# Reading a minibinder's interface, swap by swap

The surface this binder covers is a patch of strands and loops, where aromatic and other hydrophobic side chains sit among charged ones. It belongs to a dinitrogenase iron-molybdenum cofactor biosynthesis domain-containing protein from Thermoprotei. The 84-residue minibinder meets it mainly through its first helix.

Target sequence: MKVAAPVAKRGKELLLFPHFGRAPYFAFAEVEEGKVISVEVVENSYKEHEHGRGGGVLGLILSRKPECLVALGMGERAFEQLAEEGVKVYFYPSKEGEMPPFEQAIEAVVSGKLKEATEAVEAEEEHRGHHNRNEE

Starting binder: QEFTEDRYLVYFYQVRDILKKKKGYEYPEWFLNQKADEPPKEGDAEALKKIIEENKEDFTEEELKLLKKMAEFMKEYVKKVRAQ

This is the structural model for those sequences.
């Protein structure tokens, strides 16, 4: 089973990055018998500073053929595109301003602690209000 | 709002992206050589603030907000390290 995630690096540590399309990297973990046997880390050259590039990020992800993706949040359009391509999306719970370890998120997916998402979820942000917001 | 190392790291990568696109600026090289897992050095916040003030027209309003916040977090991080 291959699980993808948007990540940042802190030394040797991989952390879930809250901004899906702006993530500096995407990590792809191969999991066999509940164990991570390898991890590929790919730099994201399609970051948001280039207008209308959500499709480029999707191509980066889909070219590695992940079965699942775990994130802190993503926009509705990105979620719909991944789900349409048969990628199972999971959202890892975290507190505002925290970046959970990638390995913890993978364990939560493979152990069945997370349910497959049916709709997009925004990562928690510092902006508090009465409005719902998409990250796209 | 408040400084945390995780929030610093988010701004670190966003600012890195901004500065990578500004070819020809002296400050991109010193910043791009910084390690994400190390605290900023004393004086880095002030150096970044000076770059912001001298080059305001080269950045969008959104970019300026990110750069200014990064400078704030650099200062807080240095202060935290010195208190340990």
């Amino acid at each position: 089973m291959k699980v993808a995630a948007p990540v940042a690096k802190r030394g040797k540590e991989l952390l879930l990055f809250p901004h899906f399309g702006r993530a500096p990297y995407f990590a792809f973990a191969e999991v066999e018998e509940g164990k991570v046997i390898s991890v590929e880390v790919v730099e994201n050259s399609y970051k948001e500073h280039e207008h209308g590039r959500g499709g480029g990020v999707l191509g980066l992800i889909l070219s590695r053929k992940p079965e699942c993706l775990v994130a802190l949040g993503m926009g509705e359009r990105a979620f719909e595109q991944l789900a349409e391509e048969g990628v199972k999306v999971y959202f890892y719970p975290s507190k505002e301003g925290e970046m959970p370890p990638f390995e913890q998120a993978i364990e939560a997916v493979v152990s069945g602690k997370l349910k497959e998402a049916t709709e997009a979820v925004e990562a928690e942000e510092e902006h508090r209000g009465h409005h719902n917001r998409n990250e796209e | 709002q408040e400084f945390t190392e995780d929030r610093y790291l988010v701004y670190f990568y966003q600012v890195r992206d901004i500065l990578k696109k500004k070819k020809g600026y002296e400050y991109p090289e010193w910043f791009l050589n910084q390690k994400a897992d190390e605290p900023p050095k004393e004086g880095d916040a002030e150096a970044l603030k000076k770059i912001i003030e001298e080059n305001k027209e080269d950045f969008t309003e959104e970019e300026l907000k990110l750069l200014k916040k990064m400078a704030e977090f650099m200062k807080e991080y240095v202060k935290k390290v010195r208190a340990q």

Every structure and effect reported here comes from computational prediction, not measurement. Each mutant is compared with the parent, meaning the best design so far.

## 1. Y13F

The binder's Tyr13, in the first helix, rests against the target's Ala8, Phe17, Pro24 and Tyr25 and hydrogen-bonds to the backbone of Lys9. With Y13F applied, predicted binding drops sharply. No reliable pose emerges. Phenylalanine keeps the ring but lacks the hydroxyl, suggesting that the hydrogen bond helps anchor the helix.

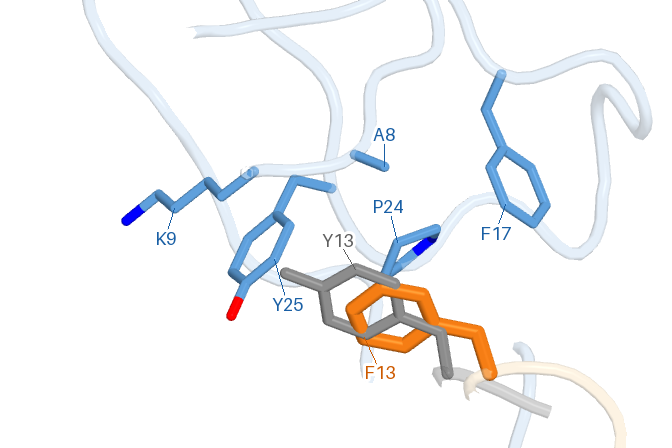
Y13F near target Lys9, Phe17 and Tyr25, with the old side chain gray, the new one orange and target residues blue. Each close-up shows one of several predicted models, with close polar atoms joined by dashes; the discussion ignores those that don't recur across predictions.

## 2. D37Y

Asp37, in a binder loop, lies against the target's Arg10 and Gly11. D37Y seems to hurt modelled binding badly. The mutant has no convincing placement, perhaps because a bulky, neutral ring suits this spot beside an arginine less than a small acid does.

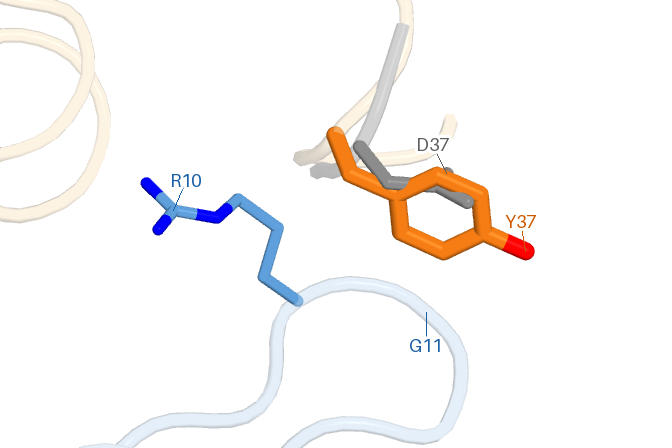
D37Y beside target Arg10 and Gly11.

## 3. D6S

In the first helix, Asp6 forms a salt bridge with the target's Arg10, touches Glu98 and Met99, and hydrogen-bonds to the Met99 backbone. Here's what D6S does: it greatly lowers predicted affinity. The binding pose becomes uncertain. Serine is shorter and uncharged, so it probably cannot link Arg10 to that loop.

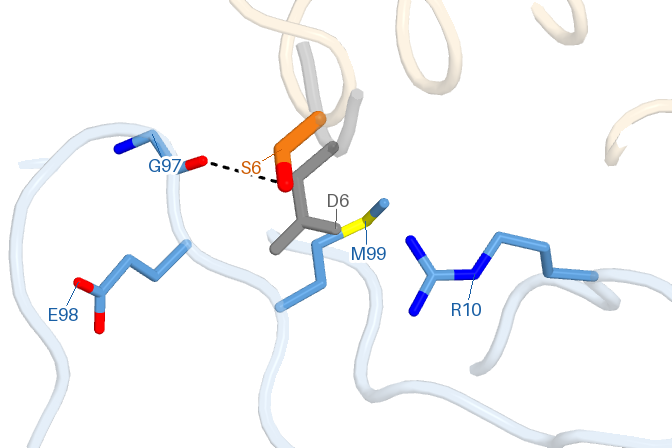
D6S with target Arg10, Glu98 and Met99.

## 4. I18D

Ile18, also in the first helix, has no consistent contact with the target. With I18D in place, binding is expected to be much weaker, and no dependable pose appears. Contacts don't explain this, though a charge replacing a hydrophobic side chain could unsettle the binder's fold.

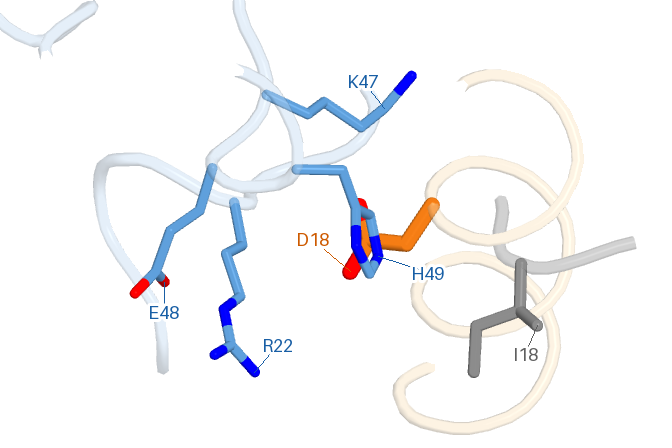
I18D with target Arg22, Lys47 and Glu48.

## 5. L9I

The binder's Leu9 leans on the target's Arg10 and Met99 from the first helix. L9I seems to matter little for predicted binding. Isoleucine touches the same residues, as one might expect from a similarly sized hydrocarbon. The parent stays.

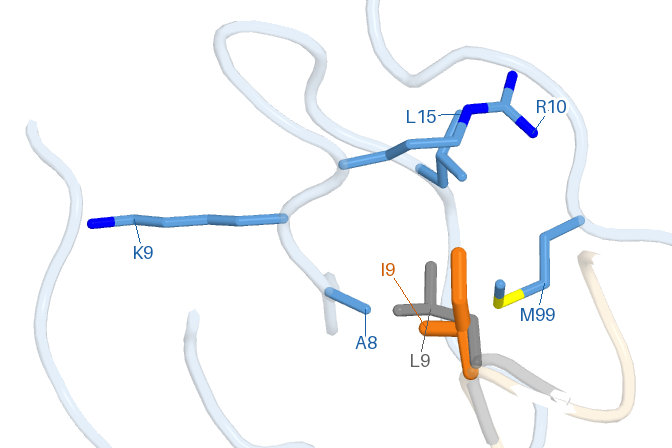
L9I near target Arg10 and Met99.

## 6. L9T

L9T puts a smaller, polar side chain at the same spot against target Arg10 and Met99. This swap raises predicted affinity, and the mutant becomes the parent.

Thr9 keeps both contacts and adds a hydrogen bond to Arg10. Elsewhere, the binder's Glu5 gains a backbone hydrogen bond to Arg10, Ala36 meets that same arginine, and Lys21 reaches the target's Glu48. Threonine likely suits the site because it offers both a methyl for packing and a hydroxyl, which leucine and isoleucine lack.

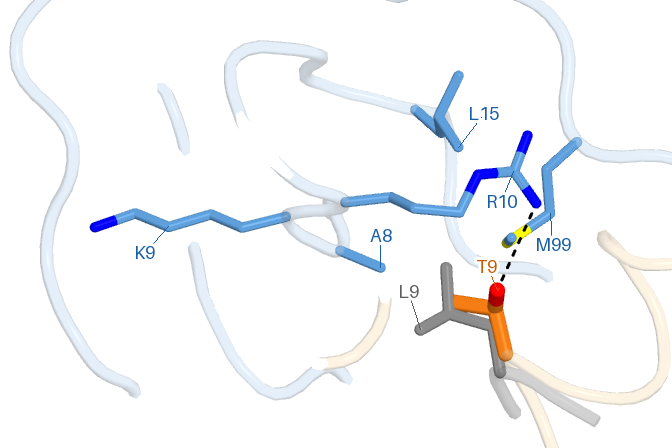
L9T near target Arg10 and Met99.

## 7. Y11M

Tyr11, in the first helix, only grazes the target's Glu136. With Y11M applied, modelled binding is reduced. Met11 finds no lasting partner, and the binder's Thr9 and Ala36 stop packing against target Arg10. The ring may help position the binder indirectly.

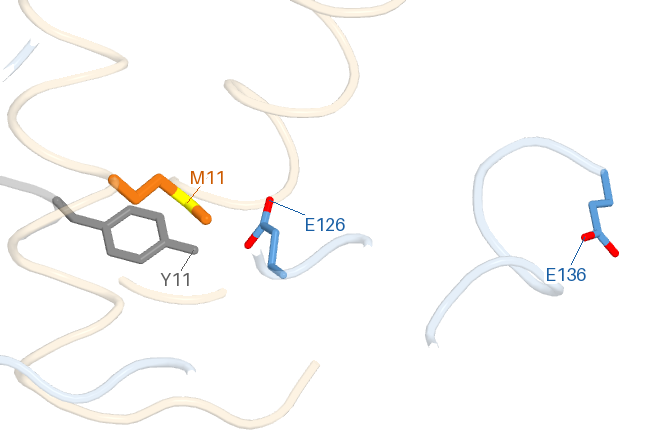
Y11M with target Glu126 and Glu136.

## 8. R7N

Arg7 extends from the first helix to rest on the target's Gly97. R7N appears very damaging to predicted binding. The mutant cannot be placed with confidence. Asparagine gives up both reach and positive charge, which may matter beside a loop carrying Glu96 and Glu98.

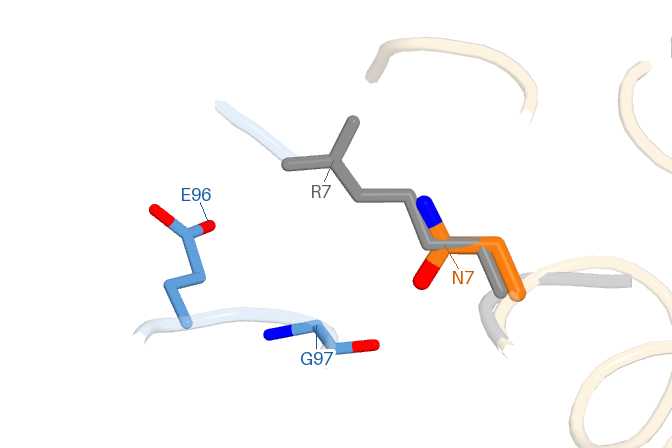
R7N near target Glu96 and Gly97.

## 9. D37Y

D37Y returns, now in the Thr9 parent, where loop residue Asp37 still touches target Arg10 and Gly11. It again cuts predicted affinity steeply and leaves no trustworthy pose. The added contacts around Arg10 apparently do not make room for tyrosine or replace the acid.

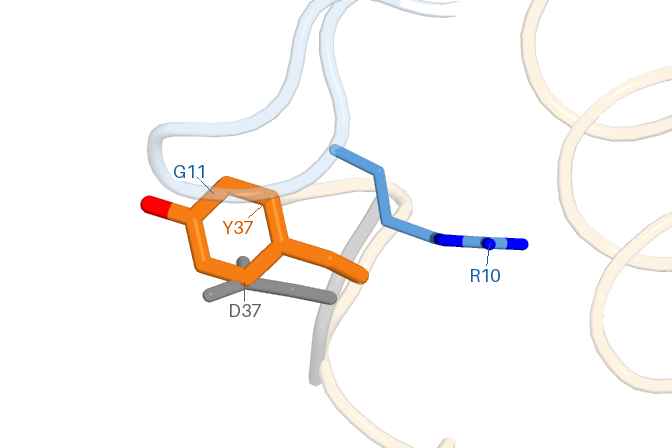
D37Y beside target Arg10 and Gly11.

## 10. K69E

Lys69 sits in the binder's fourth helix and makes no regular target contact. With the K69E charge reversal, binding is predicted to weaken. Glu69 makes no regular contact either, while the binder's Lys21 loses touch with target Glu48. These contacts give no clear cause.

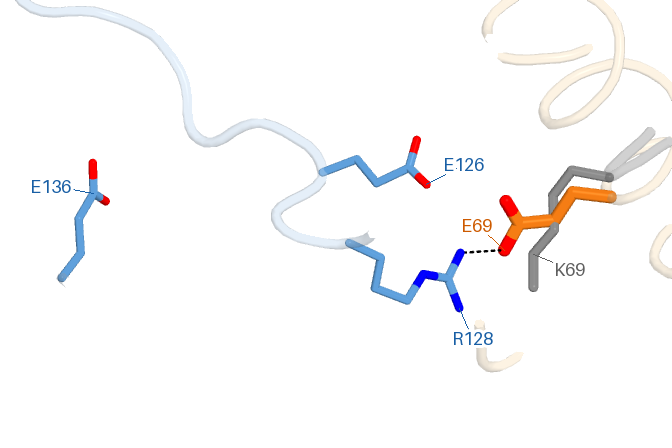
K69E with target Glu126, Arg128 and Glu136.

## 11. R7K

R7K keeps a positive charge where the binder's Arg7 meets target Gly97. The swap seems to hurt computed binding. Lys7 still touches Gly97, so the contacts don't account for the loss. Arginine's longer reach and broad guanidinium group may suit this acidic loop better.

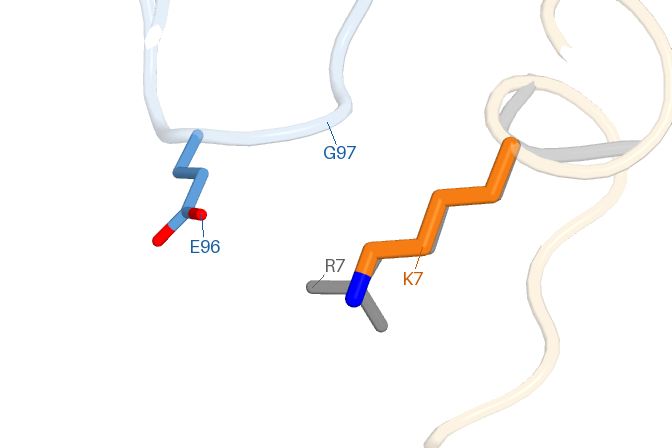
R7K near target Glu96 and Gly97.

## 12. Q1W

Gln1, at the binder's tip, just brushes target Glu96 and Glu136 in this parent. What does Q1W do? It lowers predicted affinity a great deal. Trp1 finds no stable contact, and binder Ala36 loses target Arg10. A large aromatic may fit these acidic surroundings poorly, but the size of the loss is unexplained.

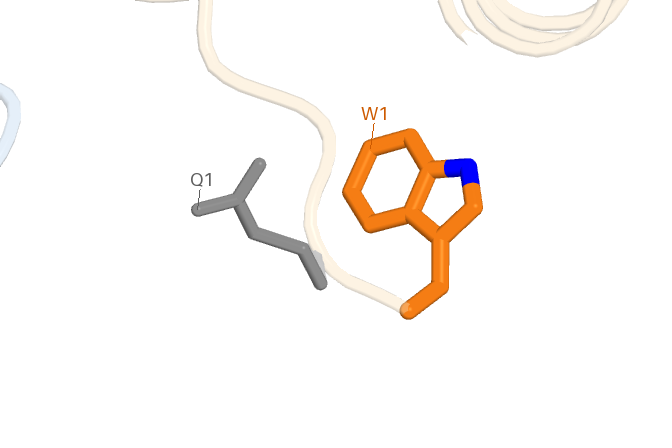
Q1W at the binder's N-terminus.

## 13. E5L

Glu5, early in the first helix, engages target Arg10 through a backbone hydrogen bond. With E5L applied, predicted binding improves, and this mutant becomes the parent, keeping Thr9.

Leu5 retains the hydrogen bond and also packs against Arg10. Meanwhile, binder Gln1 settles against target Glu126, and binder Arg7 forms a salt bridge with Glu96. Arginine has a hydrocarbon stem, and leucine plausibly fits along it better than glutamate does.

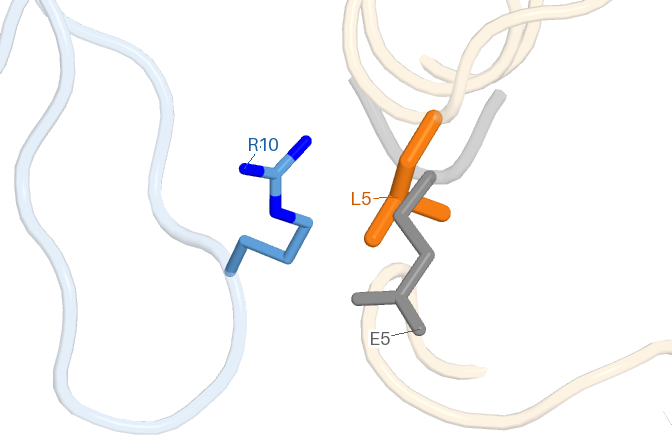
E5L beside target Arg10.

## 14. R7K

R7K is tried in the new parent, where Arg7 both pairs with target Glu96 and touches Gly97. The swap looks severely harmful to modelled binding, with no credible pose. As before, charge alone seems insufficient, and the salt bridge may depend on arginine's geometry.

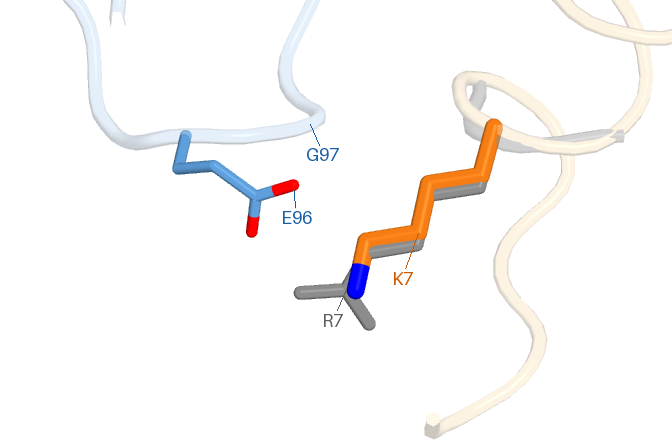
R7K near target Glu96 and Gly97.

## 15. T9A

The binder's Thr9 hydrogen-bonds to target Arg10 and nestles against it and Met99. T9A takes predicted affinity far below the parent's, and the pose is unresolved. Leucine and isoleucine managed without a hydroxyl in the starting background, so alanine probably suffers from losing packing as well as the hydrogen bond.

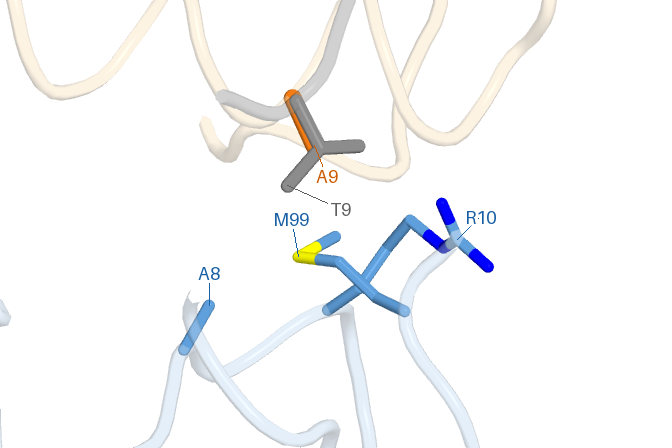
T9A with target Ala8, Arg10 and Met99.

## 16. D6T

Binder Asp6 still ties target Arg10 to the loop bearing Glu98 and Met99. With D6T, expected binding is reduced. The binder adopts a different pose, in which Thr6 hydrogen-bonds to the target's Gly55 backbone and touches Leu58. Together with D6S, this suggests that a hydroxyl cannot replace the carboxylate in holding the original site.

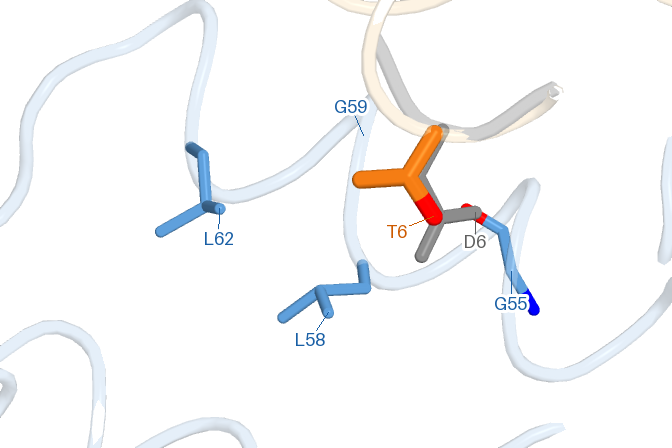
D6T with target Gly55 and Leu58.

## 17. L5F

Binder Leu5 lies along target Arg10 and makes a backbone hydrogen bond to it. L5F seems to cost much of the predicted binding. No firm pose results. Being hydrophobic is apparently not enough here, and a rigid ring may be too large.

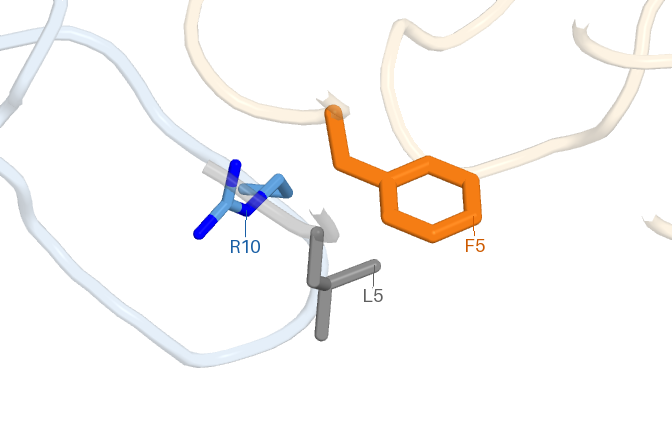
L5F beside target Arg10.

## 18. R16Y

Arg16, in the first helix, lightly touches the target's Pro24, Tyr25 and Glu43. The effect of R16Y is lower predicted affinity. Tyr16 holds no persistent contact, and the binder's Gln1, Arg7 and Ala36 lose their links to Glu126, Glu96 and Arg10, respectively. Removing a positive charge near Glu43 may let the helix shift.

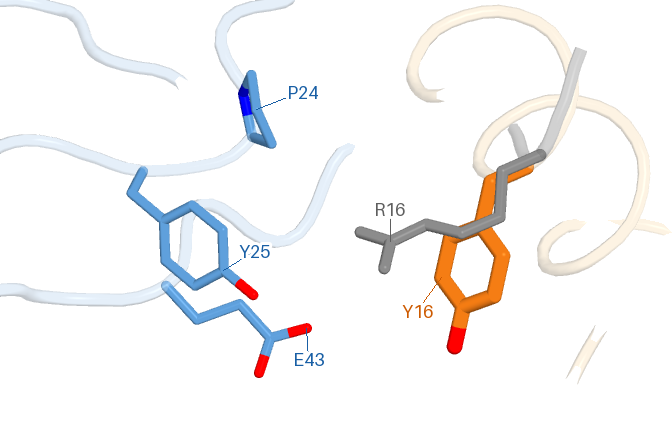
R16Y near target Pro24, Tyr25 and Glu43.

## The resulting design

The best design carries L9T and E5L. Its predicted binding is far better than the starting binder's, and its interface is modelled with confidence.

Final binder: QEFTLDRYTVYFYQVRDILKKKKGYEYPEWFLNQKADEPPKEGDAEALKKIIEENKEDFTEEELKLLKKMAEFMKEYVKKVRAQ

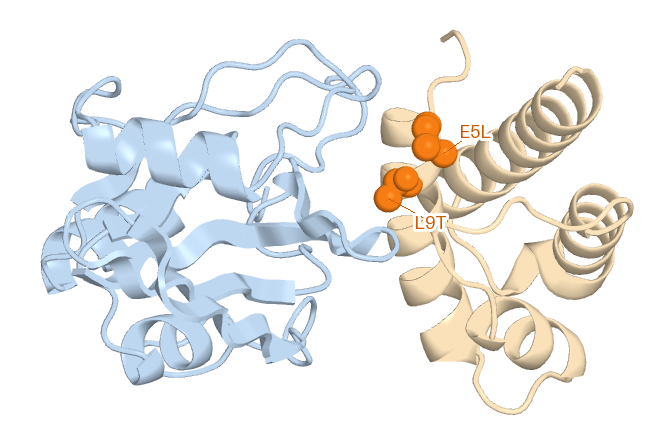
The final complex, with the target pale blue, the binder pale orange and the changed side chains as orange spheres.

## What this target wants

The predictions favor a binder that surrounds the target's Arg10. That means an aspartate at binder position 6 for the salt bridge, a threonine at 9 for hydrogen bonding and packing, and a leucine at 5 along the side chain. Ala36 and Asp37 add contacts from the binder's loop.

They also favor tyrosine at 13, with its ring on the hydrophobic patch and its hydroxyl available to the target's Lys9 backbone, and arginine at 7, facing Glu96. The binder's Val10 packs against Phe17, Pro18 and Met99, while Asp17 and Lys20 pair with target Lys47 and Glu43, though none of these binder positions was varied.

The models argue against aromatic rings at binder positions 1, 5, 16 and 37, small neutral residues at 6, alanine at 9, and even the conservative Y13F and R7K. They also favor keeping Tyr11, which hydrogen-bonds to target Glu126 in the final design, and avoiding acids at 18 and 69, despite those positions' lack of steady target contact.